# Designing a minibinder against a MerR-type protein from Lactobacillaceae

An arginine stands out among the greasy leucine and isoleucine side chains of this largely helical binding site. It belongs to the target, an HTH MerR-type domain-containing protein from Lactobacillaceae. All structures and binding effects described here come from calculation rather than from experiment.

Target sequence: MTTYKIGEVTKITHLSADTIRFYEKKDLCKIKRDSNGQRIFDENDLEWLYFIQQLKAVKMELNQIKEYGKLKRVGTKTLPQRIDFLYQHQAKLIAQQKNLAEIIKKMEEKIKKTKKKMT

Starting binder, 92 residues: SSVLEKMAELAKYPQLYGKKFTDDEKKKLVKEYKKLYGKAIKEQTKEVKKMQKKVEKSGGSEKDKEKLEIYLMWLQIIQARKPQQMQAIKNN

The binder initially engages mainly through its third helix, whose Glu69 pairs with that arginine, the target's Arg82. All mutations are in the binder, and each mutant is built from and compared with the incumbent, the best design so far.

## 1. What do valine 48 to proline and glutamate 69 to aspartate do?

Result: The pair is predicted to impair binding, so the starting design stays. In the binder's second helix, Val48 grazes the target's Tyr87, while Glu69 hydrogen-bonds to the target's Tyr68 besides pairing with Arg82. Proline could distort the helix and aspartate could fall short of its partners, but the mutant cannot be placed reliably enough to tell.

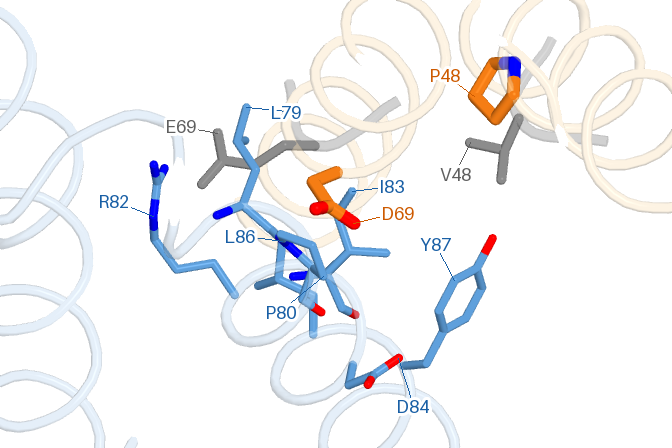
Glutamate 69 to aspartate and valine 48 to proline, overlaid on the earlier pose near target Arg82 and Tyr87, with old side chains gray, new ones orange and target residues blue. Only one of the repeated predictions is pictured each time, with dashes for its possible hydrogen bonds; only those that persist from model to model count as bonds in the text.

## 2. How about valine 48 to isoleucine with glutamate 69 to tyrosine?

Result: Affinity is expected to fall, and neither mutation is kept. Isoleucine adds little bulk beside the target's Tyr87, whereas tyrosine puts a large, uncharged ring where glutamate meets the target's Arg82. That may be the greater disturbance, though the modelled complex is too uncertain to show it.

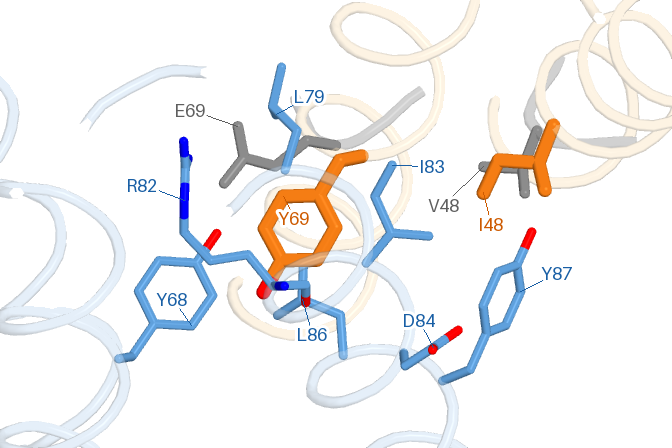
Glutamate 69 to tyrosine and valine 48 to isoleucine, overlaid on the earlier pose near target Tyr68, Arg82 and Tyr87.

## 3. What follows from leucine 72 to valine and glutamine 79 to arginine?

Result: These third-helix mutations are predicted to impair binding and are dropped. Leu72 rests against the target's Leu86 and Tyr87, and Gln79 only brushes the target's Gln90 and Gln97. Valine is shorter and less suited to a helix, which may loosen the packing, but no dependable pose emerges and the arginine could also contribute.

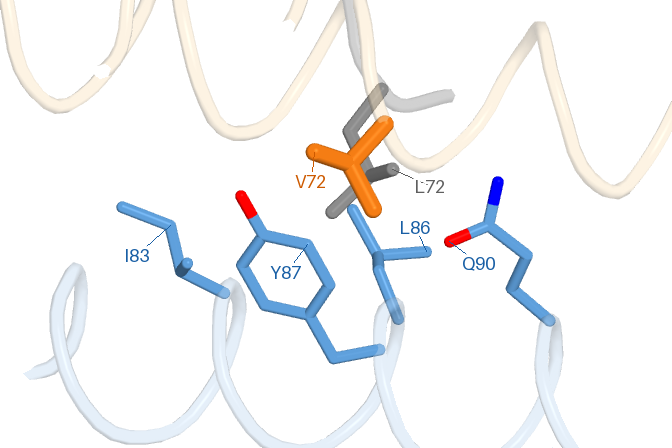
Leucine 72 to valine, overlaid on the earlier pose near target Leu86 and Tyr87.

## 4. What about leucine 4 to phenylalanine, leucine 72 to alanine, isoleucine 77 to leucine and glutamine 79 to glycine?

Result: The set is expected to reduce affinity, leaving the incumbent in place. Leu4, in the first helix, has no lasting target contact, while Ile77 lies against the target's Gln54. Alanine removes most of the side chain that meets the target's Leu86 and Tyr87, and glycine tends to weaken helices. Without a trustworthy pose, these remain possibilities.

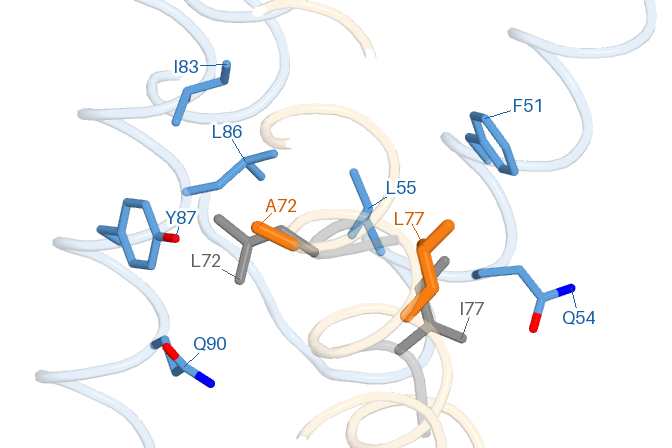
Isoleucine 77 to leucine and leucine 72 to alanine, overlaid on the earlier pose near target Gln54, Leu86 and Tyr87.

## 5. What comes of lysine 27 to leucine and lysine 65 to glutamine?

Result: A large improvement in binding is predicted, and this mutant becomes the incumbent. Lys27, in the second helix, has no stable partner, but leucine settles against the target's Met107, Glu108 and Ile111. Nearby, binder Asp23 gains a salt bridge to the target's Lys110, and binder Val30 meets the target's Ile104. In the third helix, Gln65 keeps lysine's contact with the target's Ile83 and adds Leu79 and Pro80.

Binder Trp74 and Ile77 lose some packing. Swapping two charges for neutral side chains plausibly suits these greasy patches, though neither mutation is tested alone.

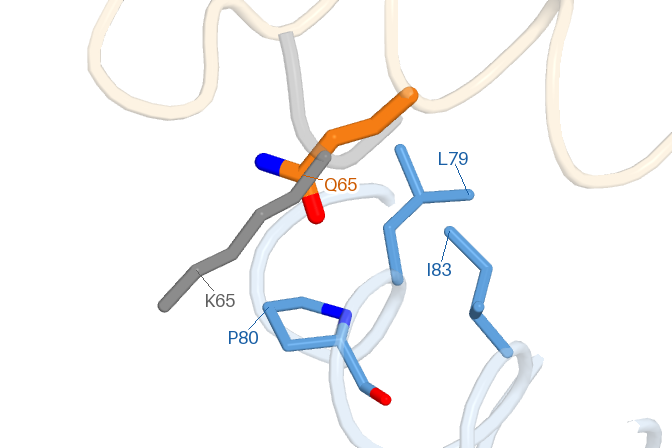
Lysine 65 to glutamine beside target Leu79, Pro80 and Ile83.

## 6. What is the effect of aspartate 24 to alanine and methionine 86 to isoleucine?

Result: Predicted binding hardly changes, so the incumbent stays. In the second helix, alanine gives up aspartate's salt bridge to the target's Lys115 and most of its contact with Ile111. In the third, isoleucine covers the target's Leu100 as methionine does. The salt bridge appears dispensable.

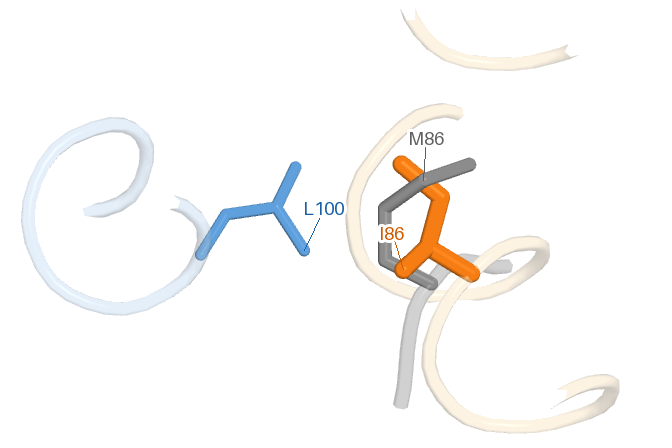
Methionine 86 to isoleucine beside target Leu100.

## 7. How do aspartate 24 to leucine and leucine 72 to phenylalanine fare?

Result: They are expected to reduce affinity and are set aside. Leu24 loses the bridge to the target's Lys115, as alanine does without evident cost, so suspicion falls on Phe72. Its ring keeps the target's Leu86 and Tyr87 and reaches Gln90, but binder Met73 comes away from the target's Val58. The extra bulk may displace neighbouring packing.

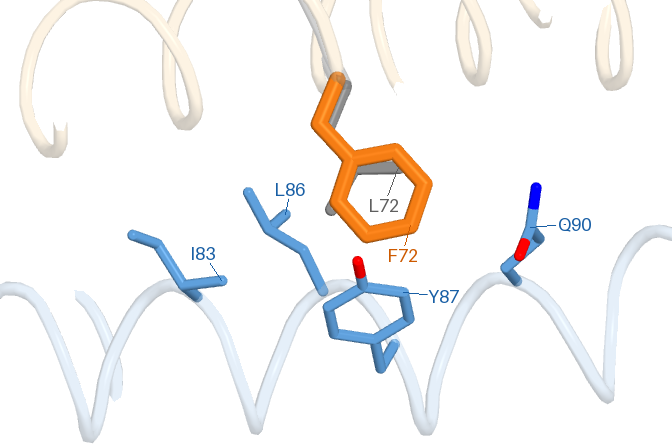
Leucine 72 to phenylalanine beside target Leu86, Tyr87 and Gln90.

## 8. What happens with lysine 82 to glutamate and lysine 90 to glutamate?

Result: Affinity is expected to hold steady, and the lysines remain. Late in the third helix, Glu82 still leans on the target's Leu100. Glu90 only skims the target's Ile103 and Met107, where lysine lies firmly on Ile103, while binder Ile77 regains the target's Gln54. The sign of the charge seems to matter little here.

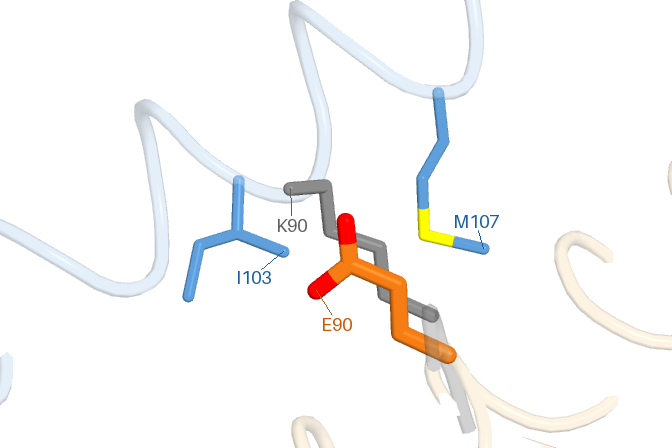
Lysine 90 to glutamate beside target Ile103 and Met107.

## 9. What do leucine 27 to lysine, methionine 73 to glutamine, tryptophan 74 to methionine and lysine 82 to tyrosine do?

Result: This combination is predicted to impair binding severely and is discarded. In the incumbent, Met73 nestles among the target's Phe51, Leu55, Val58 and Leu86, Trp74 grazes the target's Gln54, and Lys82 meets its Leu100. Restoring Lys27 puts a charge back by the target's Met107 and Ile111, probably undoing useful packing. The mutant has no credible pose, however, and the loss cannot be assigned to one mutation.

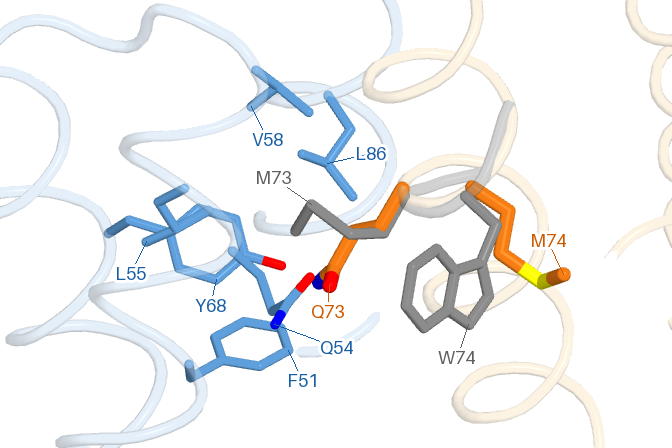
Methionine 73 to glutamine and tryptophan 74 to methionine, overlaid on the earlier pose near target Phe51, Gln54 and Leu86.

## 10. How about valine 3 to isoleucine, glutamine 52 to glutamate, glutamine 76 to glutamate and proline 83 to isoleucine?

Result: Together they are expected to enhance affinity, and all pass into the new incumbent. The pose shifts, bringing the first helix into play. Ile3 meets the target's Glu43, Leu46 and Glu47, where valine has no lasting contact, and binder Leu4 and Met7 also engage. Glu52 preserves the hydrogen bond to the target's Tyr87, while Glu76 trades one to the target's Leu86 backbone for one to His89.

Binder Ile83 lies against the target's Val58, Leu93 and Gln97, replacing proline's contact with Leu100, and may also steady the third helix. These gains apparently outweigh the salt bridges lost by binder Asp23 and Lys31.

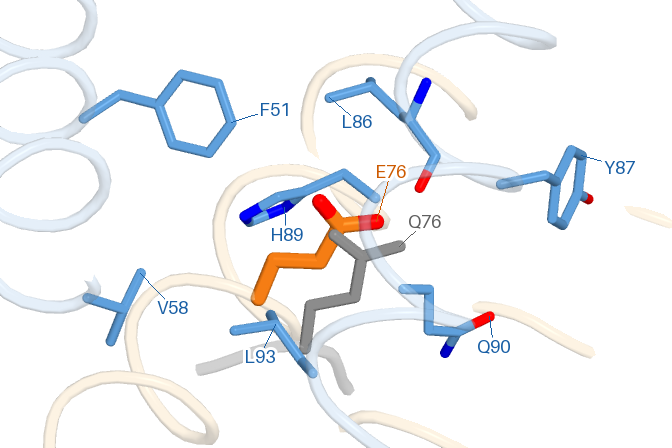
Glutamine 76 to glutamate beside target Leu86, His89, Gln90 and Leu93.

## 11. What follows from isoleucine 70 to tyrosine and methionine 73 to glutamate?

Result: No clear change in binding is predicted, so neither is adopted. In the third helix, Tyr70 merely brushes the target's Glu47, just as isoleucine does. Glu73 retains methionine's packing against the target's Phe51 and Leu86, adding a hydrogen bond to Tyr68 and a salt bridge to Lys72. Those bonds may only repay the cost of shielding a charge from water.

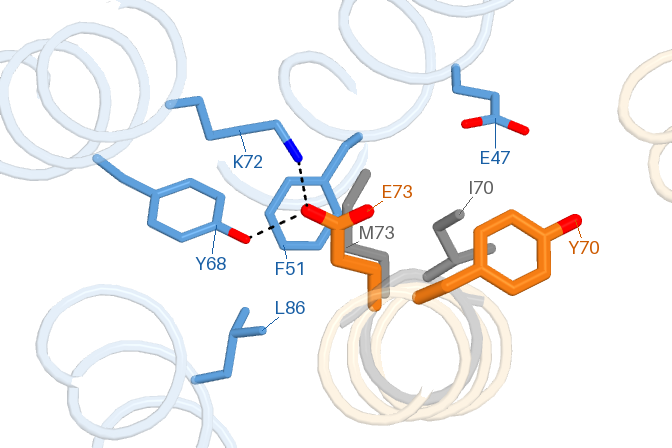
Methionine 73 to glutamate and isoleucine 70 to tyrosine near target Glu47, Phe51, Tyr68 and Lys72.

## 12. What comes of lysine 82 to phenylalanine and lysine 90 to isoleucine?

Result: Expected affinity is about level, and the incumbent stands. Phe82 takes over lysine's contact with the target's Gln97. Ile90 keeps the target's Leu100 and Ile103 and adds Ile104. Lysine's hydrocarbon stem may already supply most of the packing useful here.

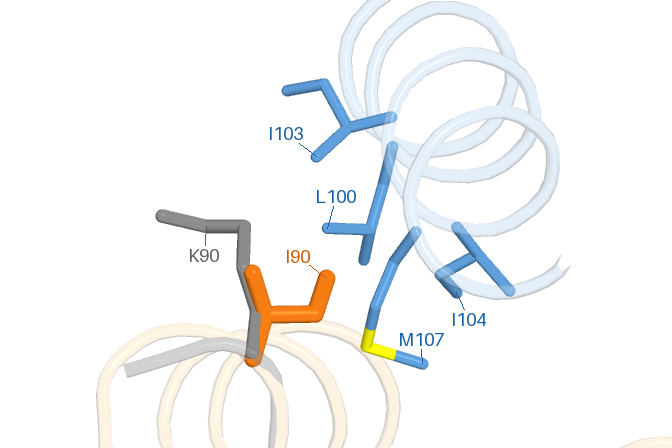
Lysine 90 to isoleucine beside target Leu100, Ile103 and Ile104.

## 13. What is the effect of methionine 73 to glutamine and isoleucine 83 to proline?

Result: Binding is predicted to be greatly impaired, and the mutant is dropped. The binder adopts a different pose, with Gln73 against the target's Pro80, away from Phe51 and Leu86. Pro83 has no stable contact in place of isoleucine's with the target's Val58, Leu93 and Gln97. Since position 73 tolerates glutamate, proline is the likelier cause. Earlier incumbents carry it, but the shifted pose may depend on isoleucine.

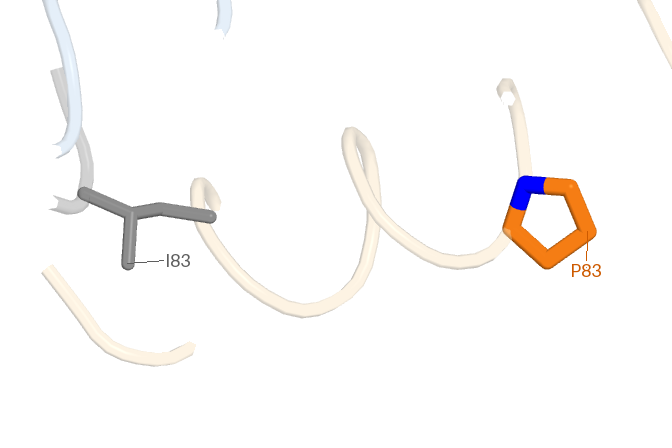
Isoleucine 83 to proline, with the old binder overlaid on the new pose and no target residue near enough to draw.

## 14. How do glutamate 62 to glycine and glutamate 66 to valine fare?

Result: The pair is predicted to leave binding much as it is and is not kept. Early in the third helix, glycine forfeits the hydrogen bond to the target's Thr76, while valine maintains the contact with its Leu79. Neither glutamate appears essential.

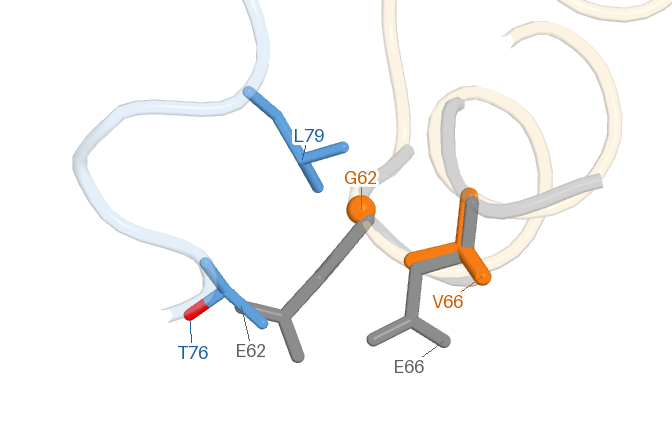
Glutamate 62 to glycine and glutamate 66 to valine beside target Thr76 and Leu79.

## 15. What happens with leucine 27 to phenylalanine and glutamate 69 to proline?

Result: Little difference in affinity is expected, and the incumbent is retained. Phe27 keeps the target's Glu108 and Ile111 and adds Lys112. Pro69 loses glutamate's bonds to the target's Tyr68 and Arg82, but binder Glu66 picks up the arginine, which may compensate. Glu69 is therefore replaceable in this setting, and the setbacks in mutants 1 and 2 may reflect the starting design or position 48.

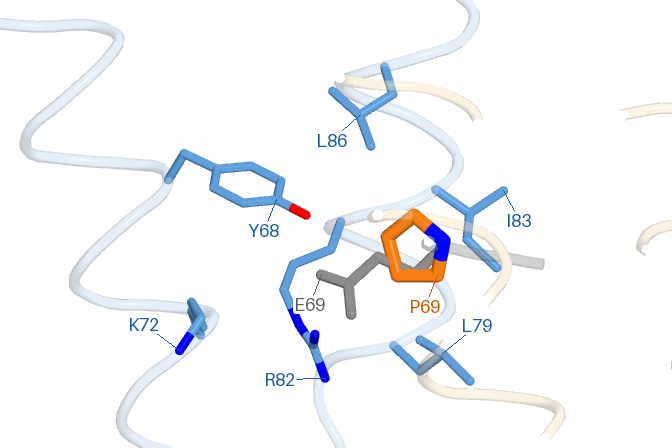
Glutamate 69 to proline near target Tyr68, Leu79 and Arg82.

## 16. What about glutamine 15 to asparagine with isoleucine 70 to lysine?

Result: This mutant is predicted to improve binding and takes over as incumbent. Position 15, in a loop, makes no lasting target contact either way. Where isoleucine only grazes the target's Glu47, Lys70 forms a salt bridge with it and hydrogen-bonds to Asn44, though binder Arg81 loses its hydrogen bond to the target's Tyr50. Matching this acidic patch with a positive charge probably explains the gain, but lysine is not tested alone.

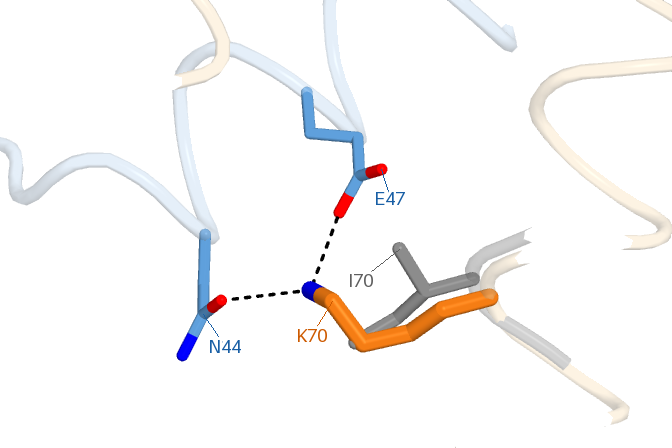
Isoleucine 70 to lysine beside target Asn44 and Glu47.

## 17. What do methionine 73 to glutamine and glutamine 84 to lysine do?

Result: Affinity is expected to stay about the same, so neither is carried forward. Gln73 still lies against the target's Phe51 and Leu86 and adds a hydrogen bond to Tyr68. Lys84 keeps the contact with the target's Ala57 but loses the hydrogen bond to Gln54. This tolerance of Gln73 points further toward proline as the problem in mutant 13.

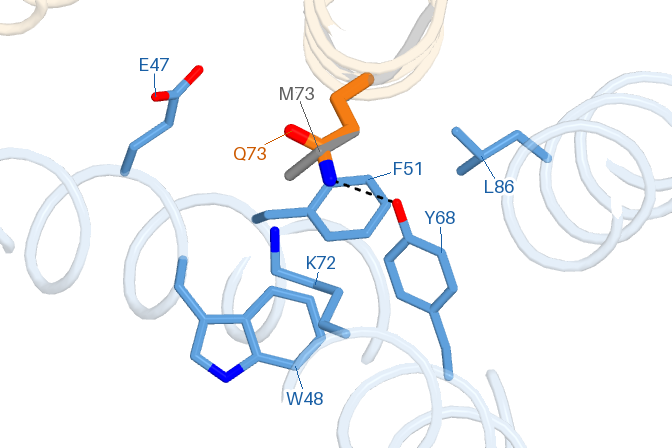
Methionine 73 to glutamine beside target Phe51, Tyr68 and Leu86.

## What does this target want from a binder?

The best design is mutant 16, which also carries the mutations of mutants 5 and 10. It is predicted to bind far better than the start, with a confidently modelled interface.

Final sequence: SSILEKMAELAKYPNLYGKKFTDDEKLKLVKEYKKLYGKAIKEQTKEVKKMEKKVEKSGGSEKDQEKLEKYLMWLEIIQARKIQQMQAIKNN

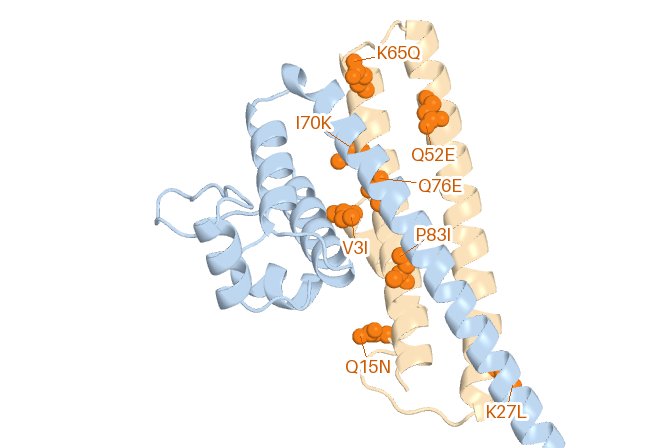
The whole final complex, with the target pale blue, the binder pale orange and side chains that differ from the start as orange spheres.

The predictions favor a third helix that carries the interface, with the other two extending it. Nonpolar side chains suit the target's greasy patches: binder Leu72 against Leu86 and Tyr87, binder Ile83 against Val58 and Leu93, and leucine or phenylalanine at binder position 27 against Ile111. Binder Ile3 adds packing from the first helix, and neutral Gln65 suits the target's Leu79 and Ile83.

Charges are favored where they have partners, with binder Lys70 facing the target's Glu47, binder Glu76 facing His89, and a glutamate within reach of the target's Arg82. Position 73 accepts methionine, glutamate or glutamine in the later pose, and positions 24, 62, 82 and 90 also allow some variety.

The predictions argue against shrinking or enlarging Leu72, returning lysine to position 27, or restoring proline at position 83 once the pose has shifted. Because every mutant combines several mutations, these preferences for single positions remain inferences.